The starting design was an antibody Fv set against the PTS lactose transporter subunit IIB from Brachybacterium, possibly just one domain of that protein. All structures and changes in binding described here were predicted, not measured.

Target sequence: MRTIAVITSVGSTTSTLIAARIRDHFADQGRDVRVDRYTVMDLLSTDVSADVAVSTLELPTSLGMPVVSGMPLVLETSPDRTLEEIAHHLDQLDPSDR

Starting heavy and light chains: VH: EVQLLESGGGLVQPGGSLRLSCAASGFTFYVLALNWVRQAPGKGLEWVSSIMVFDGSTYYADSLKGRFTISRDNSKNTLYLQMNSLRAEDTAVYYCARVMVRSEMIWGQGTLVTVSS VL: QSVLTQPPSASGTPGQRVTISCTGTSSDSYEKRPVSWYQQLPGTAPKLLIYGNNRRPSGVPNRFSGSKSGTSASLAISGLRSEDFADYYCGTFDTSLARTVFGGGTRLEIK

Residues are numbered sequentially along each chain, without an antibody numbering scheme, and binder residues are marked heavy or light.

The heavy chain's third binding loop, CDR-H3, lay between the target's short helix at Val40 to Ser45 and its stretch from Pro60 to Leu63. From there, heavy Arg102 formed a salt bridge with target Asp47 and hydrogen bonds to the target backbone. Heavy Leu32, heavy Phe54 and light Phe93 covered the helix's hydrophobic side chains, while light Arg55 also paired with Asp47.

## Round 1: heavy 103 and light 51

With aspartate in place of heavy Ser103 and arginine in place of light Tyr51, the binder was predicted to bind far less tightly than the starting design. Ser103, in CDR-H3, had shared a backbone hydrogen bond with target Leu44, and the framework residue Tyr51 had grazed target Ser62. The variant had no reliable pose, and either new charge could have been responsible.

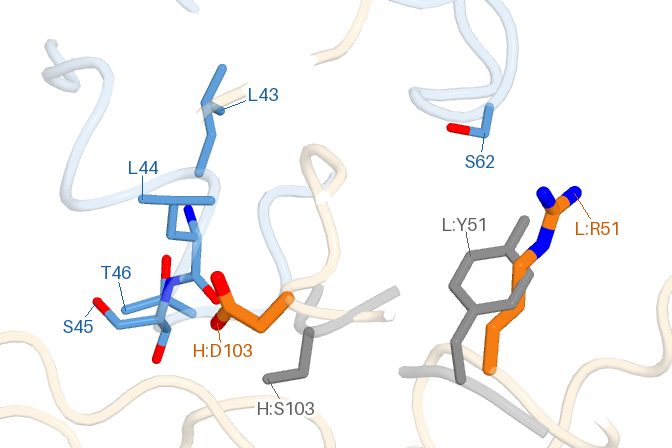
Heavy Asp103 and light Arg51 overlaid on the earlier pose near target Leu44 and Ser62, with old side chains gray, new ones orange and target residues blue. Dashes in these pictures mark polar contacts in a single prediction; the discussion ignores those that don't recur across predictions.

## Round 2: light 52 and 55

Following aspartate in place of both light Gly52 and light Arg55, the modelled complex was much less stable, and its arrangement uncertain. Both CDR-L2 positions had been near target Asp47, with Arg55 forming a salt bridge. Surrounding an acid with more acids probably caused repulsion.

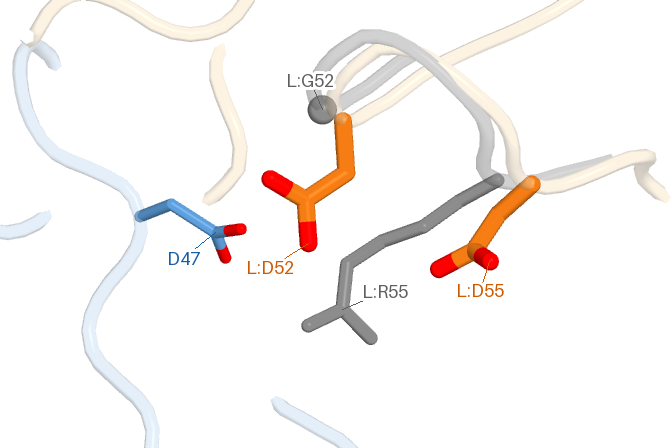
Light Asp52 and Asp55 overlaid on the earlier pose beside target Asp47.

## Round 3: light 52 and 93

Serine in place of light Gly52, with tyrosine in place of light Phe93, weakened predicted binding. Gly52 had skimmed target Asp47, and Phe93, in CDR-L3, had rested against target Met41 and Leu44. A hydroxyl may have suited that oily patch poorly, but without a dependable pose the cause stayed open.

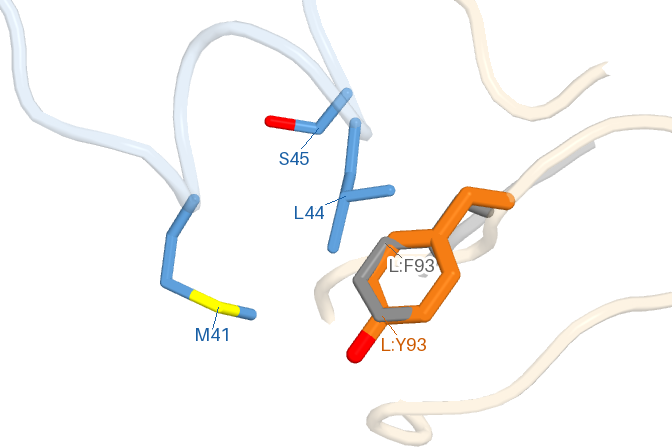
Light Tyr93 in place of phenylalanine, with target Met41, Leu44 and Ser45.

## Round 4: heavy 101

Threonine in place of heavy Val101 was expected to come out far behind the best design so far, still the starting one. This CDR-H3 valine had nestled among target Leu43, Pro60, Ser62 and Leu63, and the variant could not be placed with confidence. Threonine is nearly valine's shape with a hydroxyl replacing a methyl, so the site probably resisted burying a polar group.

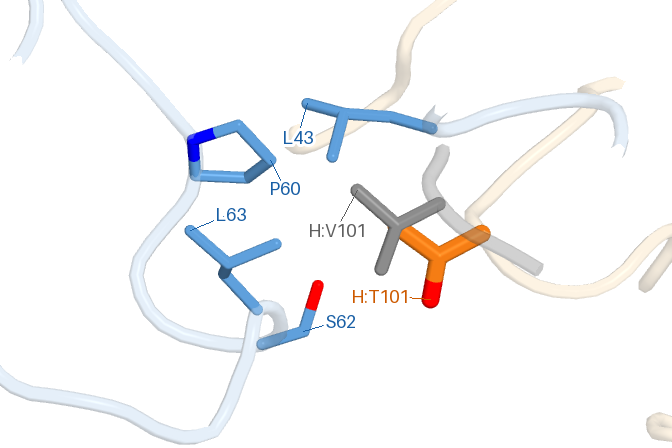
Heavy Thr101 in place of valine, with target Leu43, Pro60, Ser62 and Leu63.

## Round 5: heavy 29 and 99

For aspartate in place of heavy Phe29 and leucine in place of heavy Val99, predicted affinity was much higher. Phe29, in CDR-H1, had made no lasting contact. Aspartate reached target Pro60 and Thr61, hydrogen bonding to the threonine's side chain and backbone. Leu99 kept valine's contact with target Leu44, and heavy Leu32 gained Pro60. Either edit could have driven the gain, and both were carried forward.

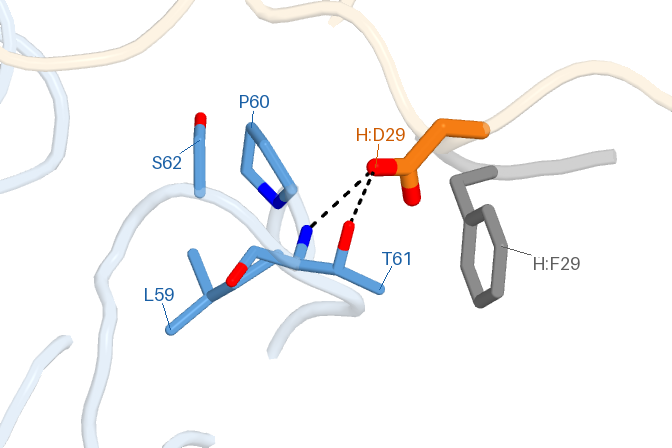
Heavy Asp29 in place of phenylalanine, near target Pro60, Thr61 and Ser62.

## Round 6: heavy 100

With glutamate in place of heavy Met100, the binder was predicted to hold the target far less tightly. Glutamate retained methionine's contact with target Pro60 and added a hydrogen bond to target Ser62, so the contacts alone did not explain the drop. Perhaps stripping water from a charge beside the proline cost more than the bond repaid.

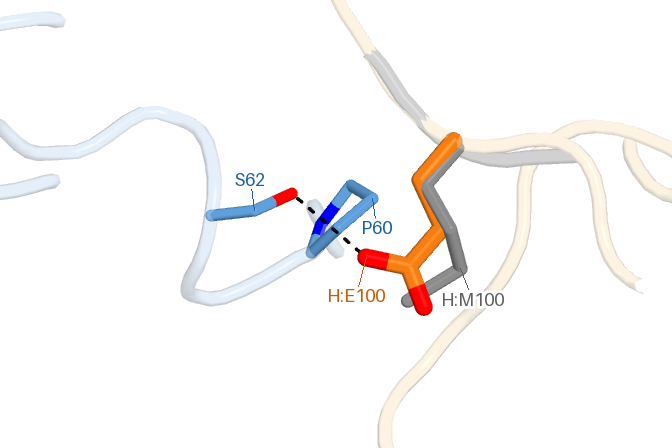
Heavy Glu100 in place of methionine, with target Pro60 and Ser62.

## Round 7: light 34

Following valine in place of light Pro34, the modelled complex was more stable. Proline, in CDR-L1, had leaned on target Ser45 and Thr46. Valine touched Thr46 and Asp47 and formed a backbone hydrogen bond with Ser45. Unlike proline, it has a backbone NH to donate, a plausible source of the gain, although contacts elsewhere shifted too. Val34 joined the best design so far.

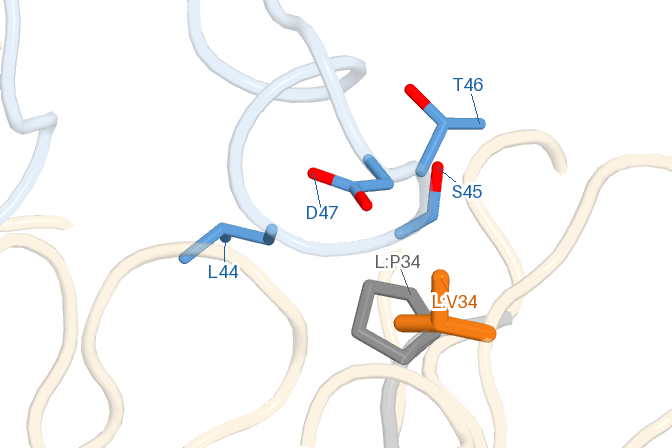
Light Val34 in place of proline, along target Leu44 to Asp47.

## Round 8: light 55 and 93

Serine in place of light Arg55, with proline in place of light Phe93, weakened computed binding. Serine lost the salt bridge to target Asp47, while proline kept only target Ser45, giving up Met41 and Leu44. Heavy Arg102 also lost some of its backbone partners. Uncovering the helix may have mattered, but the edits could not be separated.

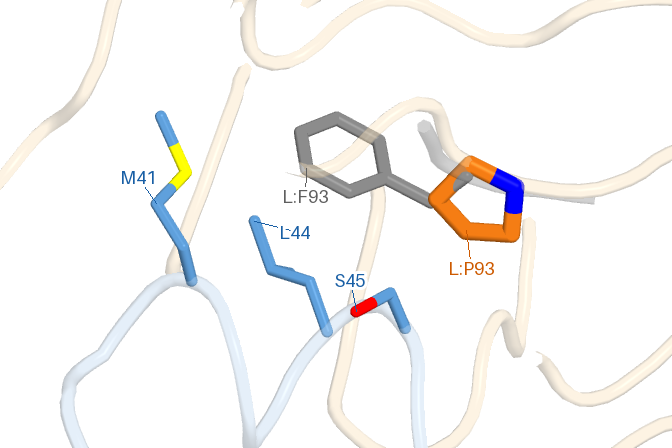
Light Pro93 in place of phenylalanine, with target Met41, Leu44 and Ser45.

## Round 9: heavy 54 and 102

A variant with valine in place of heavy Phe54 and isoleucine in place of heavy Arg102 was expected to fall far behind the best design so far. In CDR-H2, valine left target Ser9 and Val40 for Leu57. Isoleucine kept the backbone bond to target Leu43 but lost the Asp47 salt bridge and the hydrogen bonds to the backbone of Val48, Ser62 and Leu63. Losing that network was a likely cost, though the valine may have contributed.

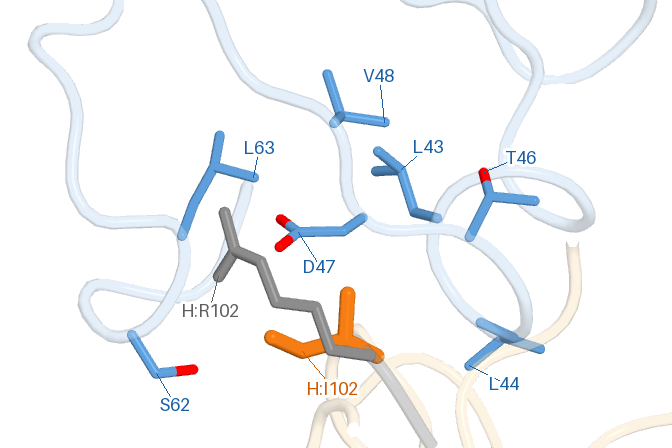
Heavy Ile102 in place of arginine, among target Leu43, Asp47, Val48, Ser62 and Leu63.

## Round 10: heavy 30

For serine in place of heavy Tyr30, predicted affinity was similar. The small serine touched target Glu58, Leu59 and Pro60 just as tyrosine had, suggesting that the ring added little. Tyr30 stayed.

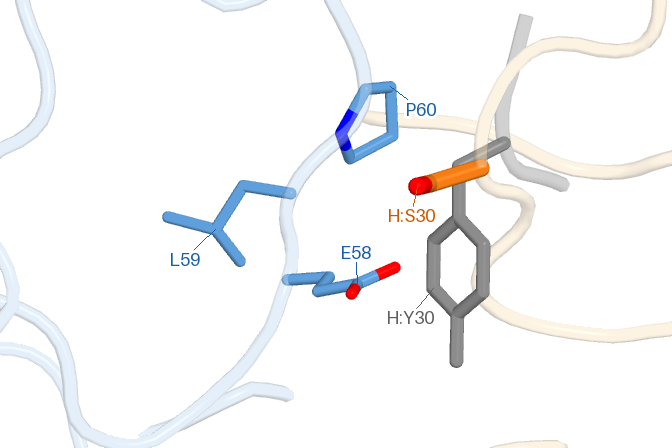
Heavy Ser30 in place of tyrosine, beside target Glu58, Leu59 and Pro60.

## Round 11: light 33 and 98

With histidine in place of light Arg33 and glycine in place of light Ala98, the binder was predicted to bind about as tightly. Histidine settled against target Ser45, which arginine had only brushed, and position 98 remained at the fringe of target Met41. Both sites seemed peripheral, and neither edit was kept.

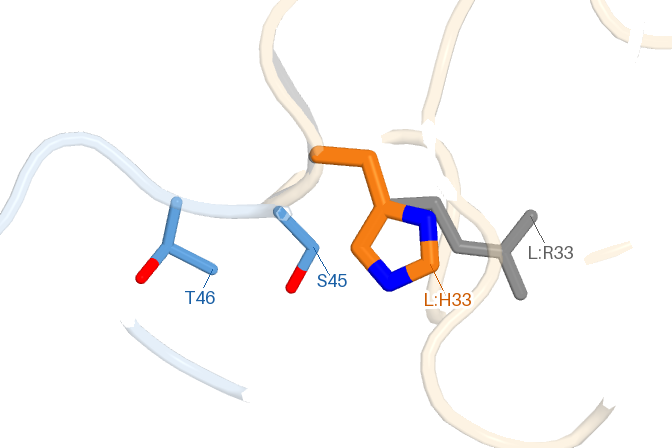
Light His33 in place of arginine, near target Ser45 and Thr46.

## Round 12: heavy 29 and 30

Following isoleucine in place of heavy Asp29 and arginine in place of heavy Tyr30, the modelled complex was about equally stable. Isoleucine kept target Pro60 but lost the hydrogen bonds to Thr61 and Ser62, and arginine let go of target Glu58 to Pro60. New contacts with target Leu43, Pro60 and Leu63 elsewhere may have compensated. The edits were not adopted, but they suggested that Asp29's bonds were dispensable.

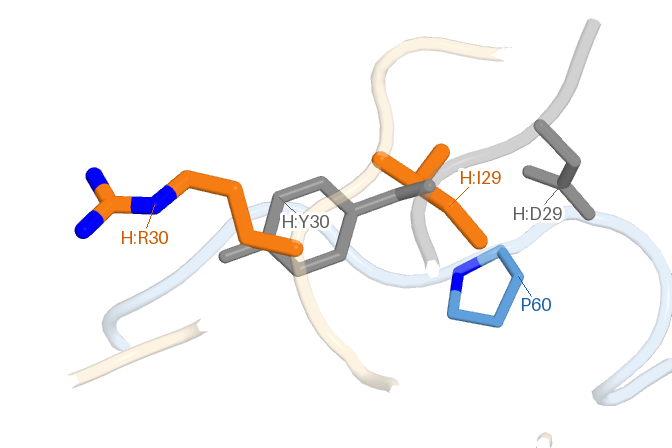
Heavy Ile29 and Arg30 near target Pro60, with the old binder overlaid on the new pose.

## Round 13: heavy 29 and 54

Isoleucine in place of heavy Asp29, this time with methionine in place of heavy Phe54, weakened predicted binding. Isoleucine made no persistent contact, and methionine moved from target Ser9 and Val40 to Leu57, as valine had. Since Ile29 had been tolerated with another partner, the lost ring at 54 was a plausible, unproven cause.

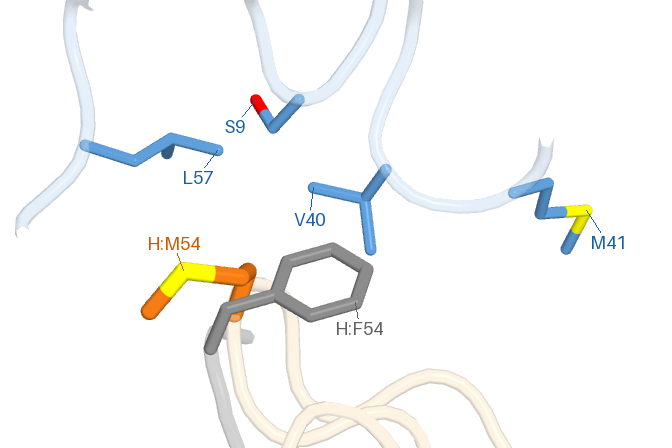
Heavy Met54 in place of phenylalanine, with target Ser9, Val40, Met41 and Leu57.

## Round 14: heavy 54 and light 55

Tryptophan in place of heavy Phe54, with phenylalanine in place of light Arg55, was expected to come out level with the best design so far. Tryptophan left target Ser9 and spread across Val40, Met41 and Leu44, while light Phe55 gave up the salt bridge to target Asp47. A gain may have offset a loss, or both may have been minor. The pair was set aside.

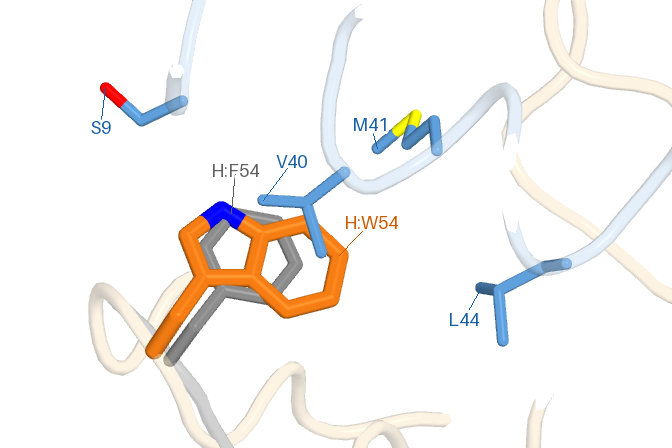
Heavy Trp54 in place of phenylalanine, with target Ser9, Val40, Met41 and Leu44.

## Round 15: heavy 54 and 101

For tryptophan in place of heavy Phe54 and proline in place of heavy Val101, predicted affinity was higher. Tryptophan again covered target Val40, Met41 and Leu44, now with light Arg55 intact. Proline kept target Leu63 and traded Leu43 for Pro60, and heavy Arg102 gained a hydrogen bond to target Ser49. Unlike threonine, proline left the site nonpolar, and it may have stiffened the loop. Neither edit was tried alone, and both were carried forward.

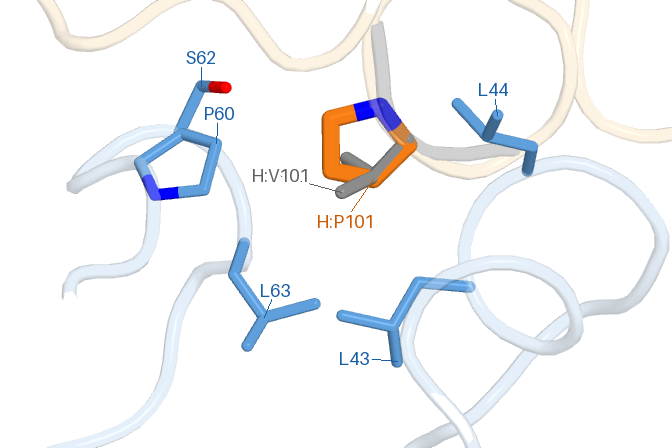
Heavy Pro101 in place of valine, among target Leu43, Pro60 and Leu63.

## Round 16: heavy 32 and light 93

With proline in place of heavy Leu32 and leucine in place of light Phe93, the binder was predicted to bind about as tightly. Proline lost target Val40 but held Leu44 and Pro60. Leucine preserved phenylalanine's contacts with target Met41, Leu44 and Ser45, suggesting that hydrophobic bulk could serve there without a ring. Neither edit was retained.

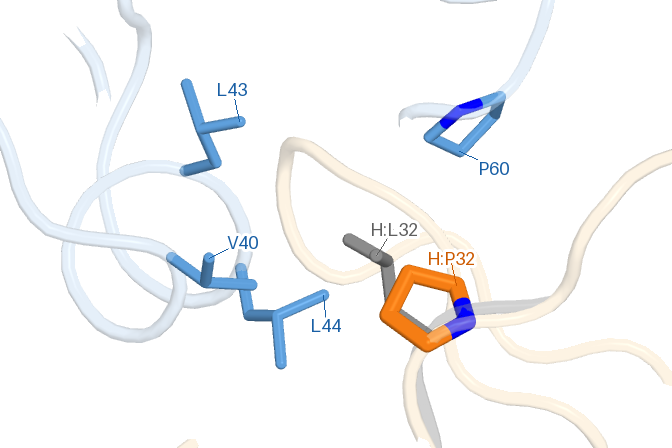
Heavy Pro32 in place of leucine, with target Val40, Leu43, Leu44 and Pro60.

## Round 17: light 34 and 95

Following aspartate in place of light Val34 and tryptophan in place of light Thr95, the modelled complex was much less stable, with no trustworthy pose. Val34 had lain against target Thr46 and Asp47, and Thr95 against target Met41. Repulsion from Asp47 or crowding of the helix by tryptophan could each have explained it.

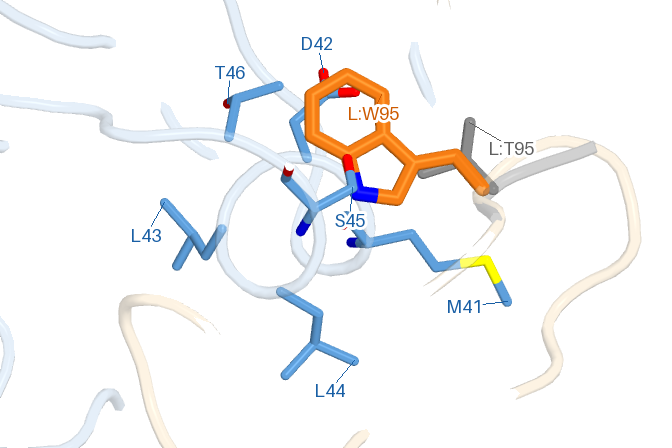
Light Trp95 in place of threonine, overlaid on the earlier pose beside target Met41 to Thr46.

## Round 18: heavy 103 and light 95

Leucine in place of both heavy Ser103 and light Thr95 had little effect on predicted binding. Leu103 kept the bond to target Leu44, which needed only its backbone. Leu95 added target Asp42 to its Met41 contact, while heavy Trp54 slipped off Leu44. The edits were not kept.

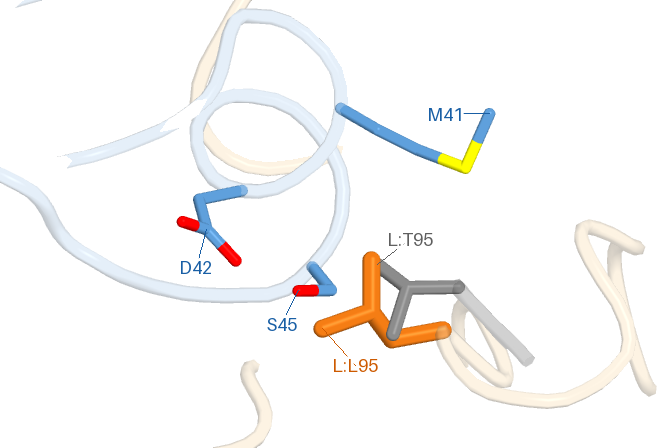
Light Leu95 in place of threonine, near target Met41, Asp42 and Ser45.

## What the target wants

The best design overall came from round 15, carrying heavy Asp29, Trp54, Leu99 and Pro101 and light Val34. It had a confidently modelled interface and was predicted to bind far better than the start.

Final heavy and light chains: VH: EVQLLESGGGLVQPGGSLRLSCAASGFTDYVLALNWVRQAPGKGLEWVSSIMVWDGSTYYADSLKGRFTISRDNSKNTLYLQMNSLRAEDTAVYYCARLMPRSEMIWGQGTLVTVSS VL: QSVLTQPPSASGTPGQRVTISCTGTSSDSYEKRVVSWYQQLPGTAPKLLIYGNNRRPSGVPNRFSGSKSGTSASLAISGLRSEDFADYYCGTFDTSLARTVFGGGTRLEIK

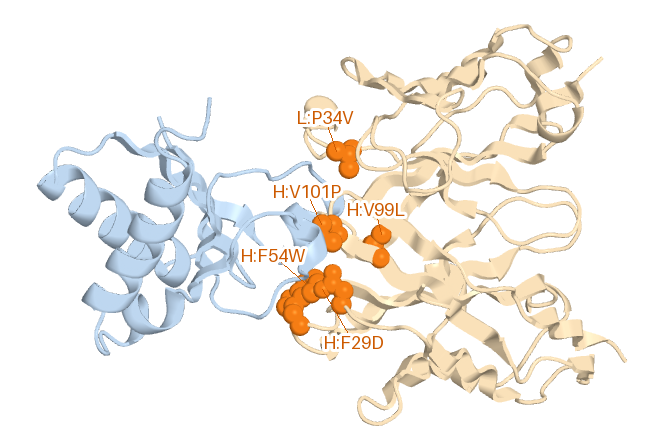
The final complex, with the target pale blue, the binder pale orange and the side chains that differ from the start as orange spheres.

The predictions favored hydrophobic cover for target Val40, Met41 and Leu44: an aromatic ring at heavy 54, phenylalanine or leucine at light 93, and nonpolar support from heavy 32 and 99. Against target Pro60 and Leu63, they favored nonpolar side chains at heavy 100 and 101.

The preferred polar anchor was heavy Arg102, pairing with target Asp47 and bonding to the nearby backbone. Backbone bonds from heavy 102, heavy 103 and light 34 ran along target Leu43 to Ser45, with valine preferred over proline at light 34. Light Arg55 and heavy Asp29 added polar contacts, though each could be replaced at no net cost in one pairing. Heavy 30 and light 33 and 98 looked forgiving.

The clearest things to avoid, by these predictions, were glutamate at heavy 100 and threonine at heavy 101, each very costly on its own. Paired edits also argued against acids near target Asp47 and against giving up heavy Arg102 or the ring at heavy 54.